Nanobody design against archaeal 30S ribosomal protein S24e

Target sequence: MSLVDSKLVENKLVGRREVIAKISFTKPITRDEAKQLIAAHLNVDPARVVVRKIVYRTGSRLVDVYANVYNRVEDVKVFEPLYILVRNKLAERPKK

Starting nanobody, numbered sequentially along the chain like the target: EVQLVESGGGLVQAGGSLRLSCVASGIIVSSHNLAWYRQPPGNERDWVATIANGVPDYADSVKGRFTVSRDNAKNTLYLQMNSLEPEDTATYYCWDMDDDIWGQGTLVTVSS

The predicted pose of the binder on its target:
């Protein structure tokens, strides 16, 4: 898999970059794989990257990955809802 | 809590058909990216099919023989497997790609 394009918009009110990354794949990608690829592309600590959603494009082996890249790691848990934190392995799933 | 439960596996003769079910709870099947994977005995888990944004996609080895579909009223993902071959023998898993949750798997054995 490889990152083929990206678009970034800075949100200075929250202190994050809001990223749409276009990634090519041969089999479905994991959220962690997308996170690591975006972090490497931006040369940032993966802990600063939160994947919000992965949108598969019809008729191609491409995804649009929506991610937030925080200036400060501690802001991740402030601004991201629990279900996003769980999906990104930043919080534990509730257990029975 | 998100749970996925596969069923419908069993023993089937080569050339036969089988339909697998994955019943979901804690999510709405129509709003999630979901996939089928399989693990042949002694091998790694391989991708079979995906339904993402309502659009199915298939690995080359099963294209034309397998069909993924959903029943939103029953909150269930299906895998219709036709023209089965002994090489399709595996434990089949349902995967919620958004929540990274796997089912327990259901065994399919295809006899020659």
């Amino acid at each position: 898999m490889s990152l083929v394009d990206s678009k970034l918009v800075e949100n200075k009110l929250v202190g994050r970059r809001e990223v749409i990354a276009k990634i090519s794949f041969t089999k479905p990608i994991t959220r962690d794989e997308a996170k690591q690829l975006i972090a490497a592309h931006l040369n940032v600590d993966p802990a600063r990257v939160v994947v919000r959603k992965i949108v598969y494009r019809t008729g191609s082996r491409l995804v649009d990955v929506y991610a937030n890249v925080y200036n400060r790691v501690e802001d991740v848990k402030v601004f991201e809802p629990l279900y996003i934190l769980v999906r990104n392995k930043l919080a534990e799933r509730p257990k029975k | 809590e998100v749970q996925l439960v596969e069923s419908g596996g069993g023993l089937v003769q080569a050339g036969g058909s089988l339909r697998l079910s994955c019943v979901a709870s804690g999510i709405i099947v129509s709003s999630h990216n979901l996939a089928w994977y399989r693990q042949p005995p002694g091998n790694e888990r391989d991708w079979v099919a995906t339904i993402a944004n309502g659009v199915p996609d298939y690995a080359d080895s099963v294209k034309g023989r397998f069909t993924v579909s959903r029943d939103n009223a029953k909150n269930t993902l299906y895998l219709q497997m036709n023209s089965l071959e002994p090489e399709d023998t595996a434990t089949y898993y349902c995967w919620d790609m958004d929540d990274d949750i796997w089912g327990q798997g259901t065994l399919v054995t295809v006899s020659s």

All structures and effects on binding here are computed predictions, at best reasonable guesses, and none is measured.

Problem 1. In the nanobody, T50 and N53 of CDR2 graze the target's P28 and hydrogen-bond to its Y56 backbone, respectively. In CDR3, W95 rests on target T30 and I101 on R93. What does T50N+N53S+W95L+I101Y do?

Solution. Predicted binding is weaker, so the starting design remains the current lead. No reliable pose emerges. Shortening N53 or W95 could cost contacts, but this step cannot separate the changes.

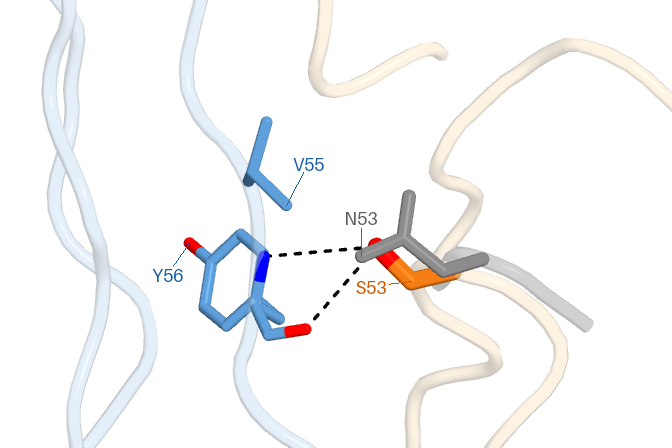
N53S near target V55 and Y56, with the old side chain gray, the new one orange and target residues blue. These views use one predicted model apiece and draw its polar contacts as dashes; some don't hold up in repeat predictions, and the text doesn't count them.

Problem 2. D100 in CDR3 forms a salt bridge with the target's K89. How does D100V fare?

Solution. It is predicted to be harmful and is dropped. The nanobody has no dependable placement. Valine carries no charge, and this basic patch probably favors an acid.

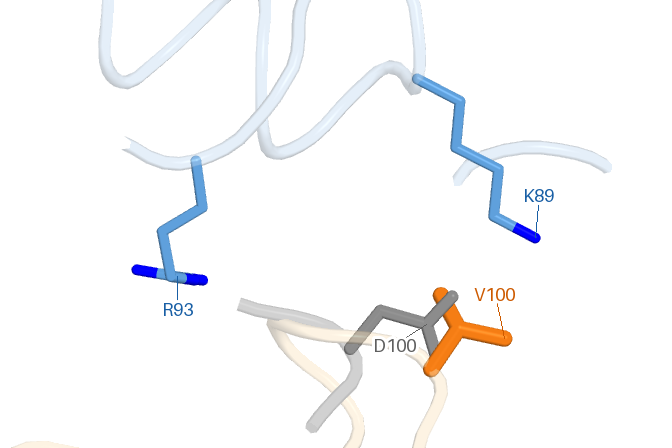
D100V with target K89 and R93.

Problem 3. N33 in CDR1 brushes the target's I54 and Y56, A52 packs against Y56, the Y58 backbone bonds to R61, and D100 pairs with K89. What follows from N33I+A52Y+Y58L+D100Y?

Solution. The modelled interaction gets much weaker, and the current lead stands. No clear pose forms. The acid at 100 is missing again, and tyrosine may be too bulky at 52.

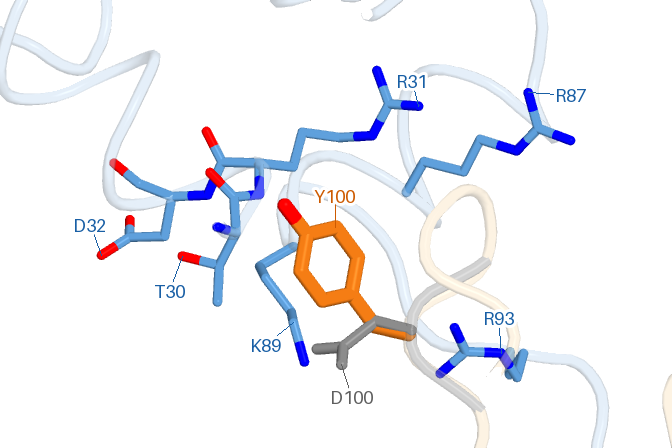
D100Y laid onto the earlier pose, near target R31, R87, K89 and R93.

Problem 4. The nanobody's V55 packs against target T58, D57 makes a salt bridge with R61, and the D98 backbone bonds to R31 and R87. What about V55S+D57Y+D98E?

Solution. Predicted binding is about the same, and the changes are not kept. Y57 lies against target F25 and R61 and bonds to the backbones of R57 and S60. E98 adds a salt bridge with R31, and N33 settles against Y56. However, S55 hardly reaches T58, and R61 loses its salt bridge and its contacts with the nanobody's W47 and Y58. Gains and losses seem to cancel.

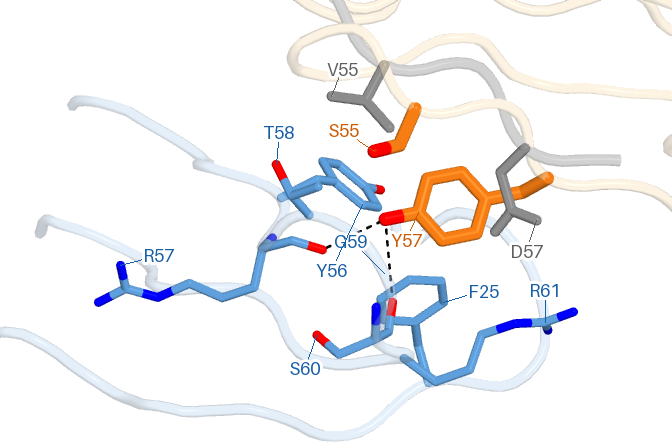
D57Y+V55S with target F25 and the stretch from Y56 to R61.

Problem 5. D98 in CDR3 bonds through its backbone to the target's R31 and R87, both in helices. What is the effect of D98Y alone?

Solution. Predicted binding is much weaker, and the change is discarded. No trustworthy pose is found. Tyrosine could make the same backbone bonds, so the cause may be lost charge or added bulk in this version of the loop.

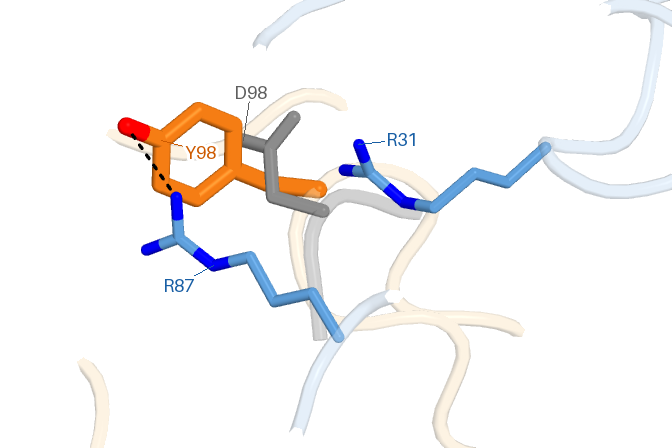
D98Y with target R31 and R87.

Problem 6. N53 bonds to the target's Y56 backbone and D57 pairs with R61. D98 bonds to R31 and R87, while D99 pairs with R87 and makes a backbone bond to R93. How does N53D+D57N+D98S+D99N compare?

Solution. The set is predicted to be very harmful and is rejected. Its pose is unresolved. Removing several acids that face arginines may hurt, and aspartate at 53 cannot donate a hydrogen bond as asparagine can.

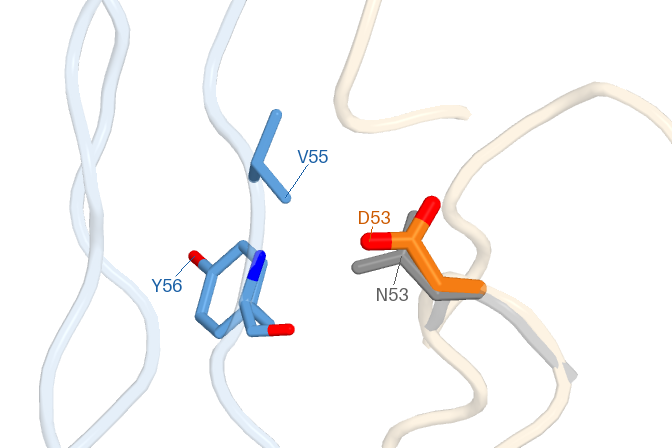
N53D laid onto the earlier pose beside target V55 and Y56.

Problem 7. In CDR1, H32 lightly touches the target's R87, and N33 its I54 and Y56. N53 bonds to the Y56 backbone, and D100 pairs with K89. What does H32F+N33H+N53D+D100W do?

Solution. The modelled interaction gets far weaker, leaving the current lead in place. There is no convincing pose. Losing the amide at 53 or the acid at 100 could be responsible, though the CDR1 changes may contribute.

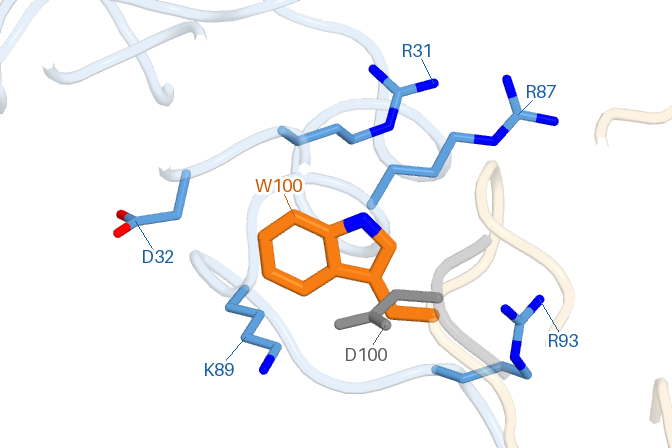
D100W among target R31, D32, R87, K89 and R93.

Problem 8. The nanobody's V55 rests on target T58, its Y58 backbone bonds to R61, and its I101 rests on R93. What happens with V55S+Y58L+I101V?

Solution. The set is predicted to be harmless but brings no gain, so it is not adopted. S55 adds a hydrogen bond to T58, while V101 only grazes R93. L58 keeps the bond to R61, presumably because that bond needs only the backbone.

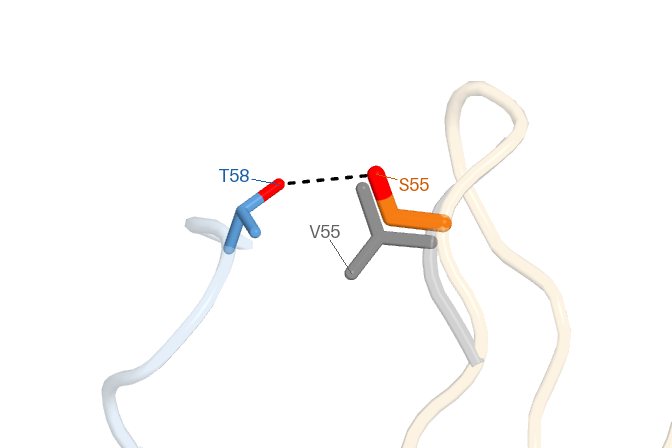
V55S with target T58.

Problem 9. N53 bonds to the target's Y56 backbone, D98 to R31 and R87, and D99 to R87 and R93. What comes of N53Y+D98N+D99K?

Solution. Predicted binding is far weaker, and the current lead holds. No credible pose appears. Lysine brings a positive charge toward arginines, and tyrosine is unlikely to reproduce the N53 bond; either could matter.

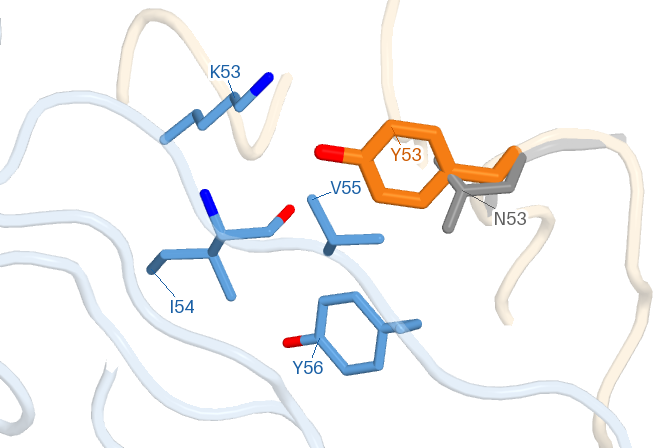
N53Y laid onto the earlier pose beside target K53 through Y56.

Problem 10. D57 and D100 form salt bridges with the target's R61 and K89, respectively, and I101 packs against R93. How does D57S+D100N+I101L fare?

Solution. It is predicted to be very harmful and is set aside. The placement becomes uncertain. Neither replacement acid site can form a salt bridge, and since asparagine is about the size of aspartate, charge is a likelier problem than fit at 100.

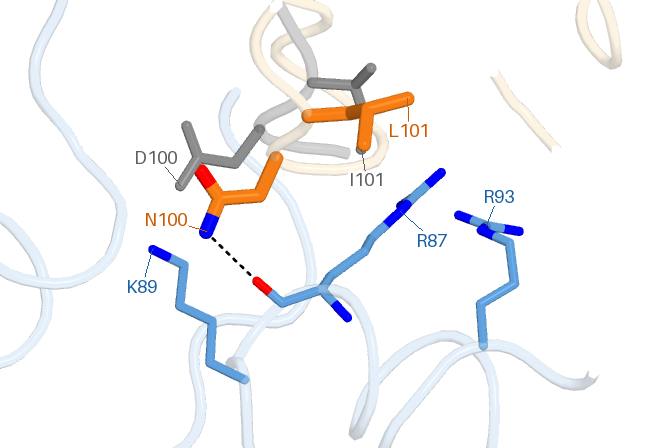
D100N+I101L with target R87, K89 and R93.

Problem 11. The nanobody's V55 packs against target T58, D99 pairs with R87 and bonds to R93, and D100 pairs with K89. What does V55A+D99H+D100E do?

Solution. Predicted binding is stronger, and this becomes the current lead. A55 still meets T58. E100 leaves K89 to lie against T30 and R31, bonding to the R31 backbone. H99 only skims R87 and R93, D98 loses its bond to R87, and I101 leaves R93. Glutamate's longer reach may give CDR3 a better anchor, but the credit belongs to the set.

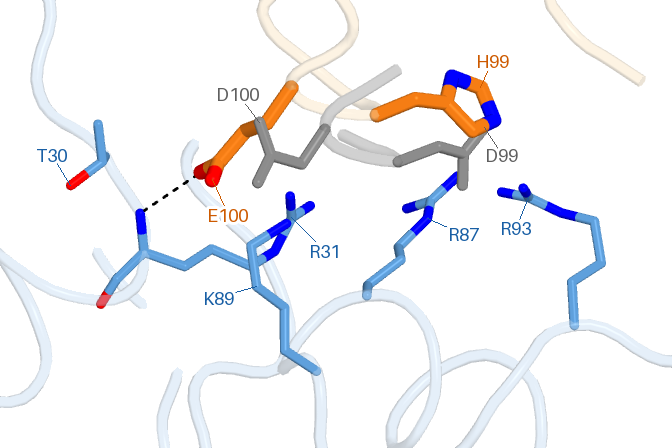
D100E+D99H with target T30, R31, R87, K89 and R93.

Problem 12. N53 bonds to the target's Y56 backbone, A55 rests on T58, and W95 on T30. What is expected from N53T+A55Q+W95I?

Solution. The modelled interaction gets much weaker, and the set is dropped. No reliable pose remains. As in step 1, N53 and W95 are replaced together, so either may be important, and a longer side chain at 55 may also interfere.

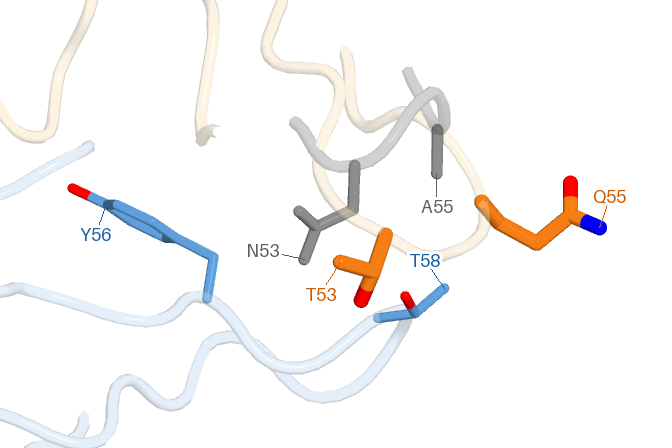
N53T+A55Q with target Y56 and T58.

Problem 13. Y58 in CDR2 bonds to the target's R61 through its backbone. What does Y58E change?

Solution. Predicted binding is essentially unchanged, and the current lead stays. The backbone bond survives, and the nanobody's D60 gains a salt bridge with R61 without evident benefit. Together with step 8, this suggests that the side chain at 58 matters little.

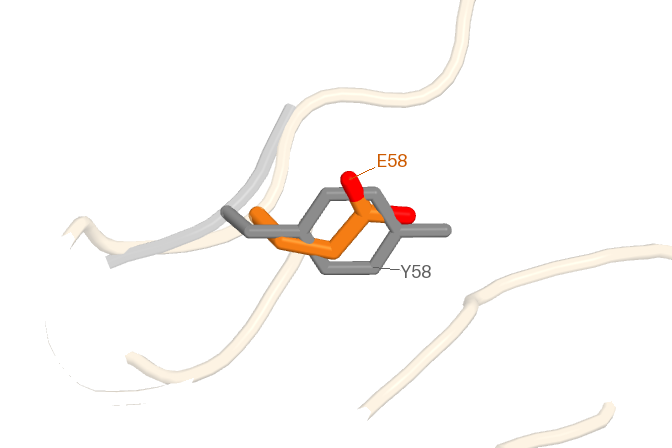
Y58E, with no target residue close enough to be drawn.

Problem 14. T50 in CDR2 makes only glancing contact with the target's P28. How does T50F compare?

Solution. It is predicted to be helpful and joins the current lead. F50 packs against target F25, P28 and Y56, and framework residue W47 gains contact with T26. The ring probably fills a hydrophobic space that threonine leaves open, and here a single change accounts for the gain.

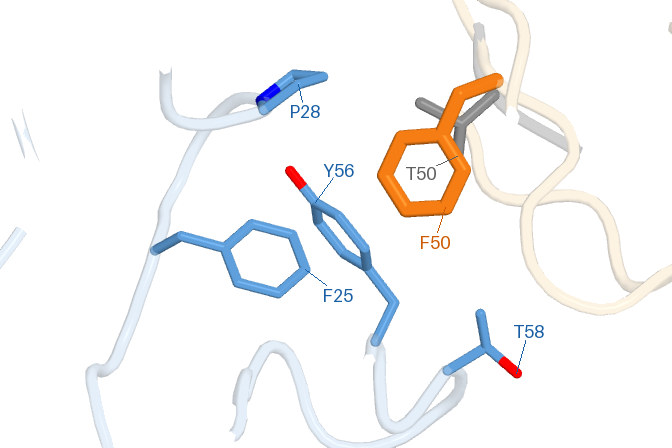
T50F with target F25, P28, Y56 and T58.

Problem 15. A55 rests on the target's T58, the Y58 backbone bonds to R61, M97 packs against P28 and Y56, and the D98 backbone bonds to R31. What follows from A55D+Y58N+M97L+D98Y?

Solution. The modelled interaction gets stronger, and the whole set is carried forward. D55 adds a hydrogen bond to T58, while N58 and L97 preserve their predecessors' contacts. Y98 keeps the R31 bond and lies against R87. D57 stops packing against R61, and W95 eases away from T30. Unlike in step 5, tyrosine is accepted at 98, perhaps because H99 and E100 have altered how CDR3 sits.

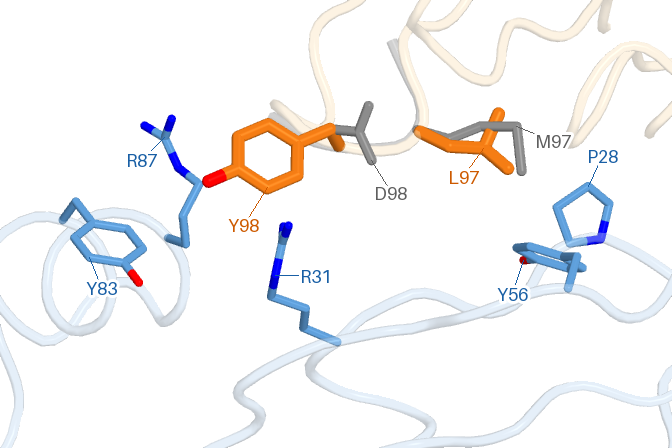
M97L+D98Y with target P28, R31, Y56, Y83 and R87.

Problem 16. Y98 packs against the target's R87 and makes a backbone bond to R31. What does the reversal Y98D do?

Solution. Predicted binding is weaker, so Y98 stays. The backbone bond persists, but the R87 packing disappears, as does a salt bridge that E100 makes with R31 in the current lead. In this setting, the ring appears to cover the arginine and steady the loop.

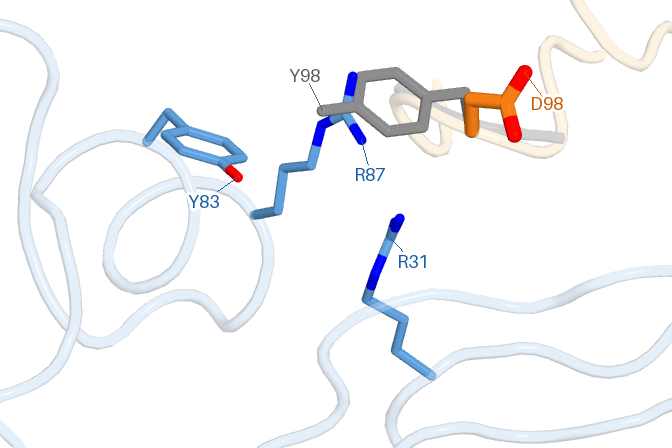
Y98D with target R31, Y83 and R87.

Problem 17. A52 in CDR2 packs against Y56, on a strand of the target. What is the effect of A52S?

Solution. It is predicted to be very harmful and is not kept. S52 only brushes Y56 and T58, and N53 loses its bond to the Y56 backbone, although D57 regains packing against R61. The spot is probably too snug and nonpolar for even an added hydroxyl.

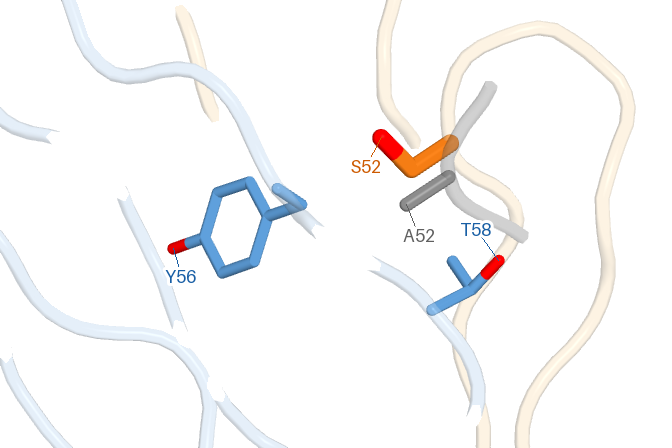
A52S with target Y56 and T58.

Problem 18. F50 packs against the target's F25, P28 and Y56, the N58 backbone bonds to R61, W95 grazes T30, and Y98 contacts R31 and R87. How does F50K+N58Y+W95M+Y98F fare?

Solution. Predicted binding is much weaker, and the current lead is retained. No dependable pose is found. Lysine in the hydrophobic space at 50 is the likeliest cause, though it is not tested alone.

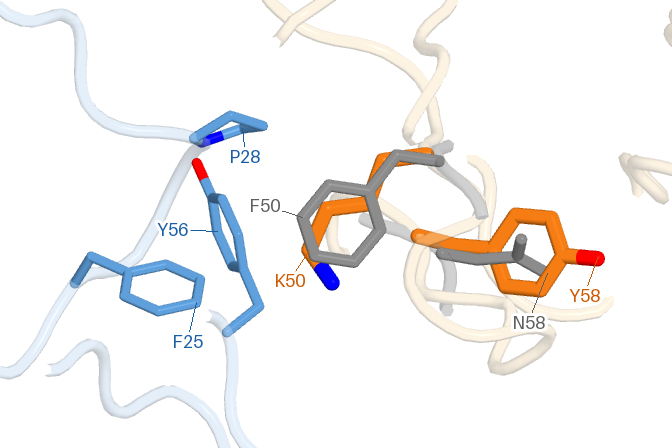
F50K+N58Y with target F25, P28 and Y56.

The best design comes from step 15 and differs from the start by T50F+V55D+Y58N+M97L+D98Y+D99H+D100E. Its predicted binding is far stronger than the starting nanobody's, and its modelled interface is moderately confident.

Final sequence: EVQLVESGGGLVQAGGSLRLSCVASGIIVSSHNLAWYRQPPGNERDWVAFIANGDPDNADSVKGRFTVSRDNAKNTLYLQMNSLEPEDTATYYCWDLYHEIWGQGTLVTVSS

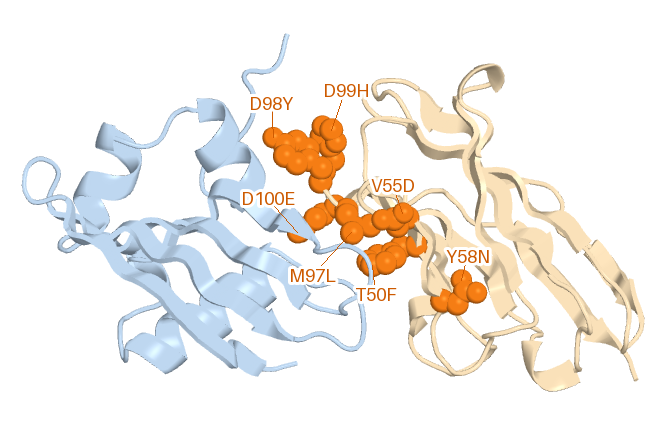
The final complex, with the target pale blue, the nanobody pale orange and side chains that differ from the start as orange spheres.

The predictions favor hydrophobic cover for the target's surface from F25 to P28 and for its Y56. The nanobody supplies this with W47, an aromatic ring at 50, a small nonpolar residue at 52 and leucine or methionine at 97. Asparagine at 53 bonds to the target's Y56 backbone and seems worth keeping, as does W95, although both are only ever replaced alongside other changes.

Around that core, the predictions favor polar partners. D55 bonds to target T58 and D57 pairs with R61, while position 58 works through its backbone and accepts varied side chains. In CDR3, E100 holds target T30 and R31, and H99 hydrogen-bonds to R87 in the final model. Tyrosine at 98 also meets R87, but it is favored only in the later design that already carries F50, H99 and E100.

The predictions argue against added polarity at 52 and loss of the acid at 100. Less certainly, they also disfavor bulk at 52, lysine at 50 or 99, and stripping several acids at once from a binder that faces so many arginines and lysines.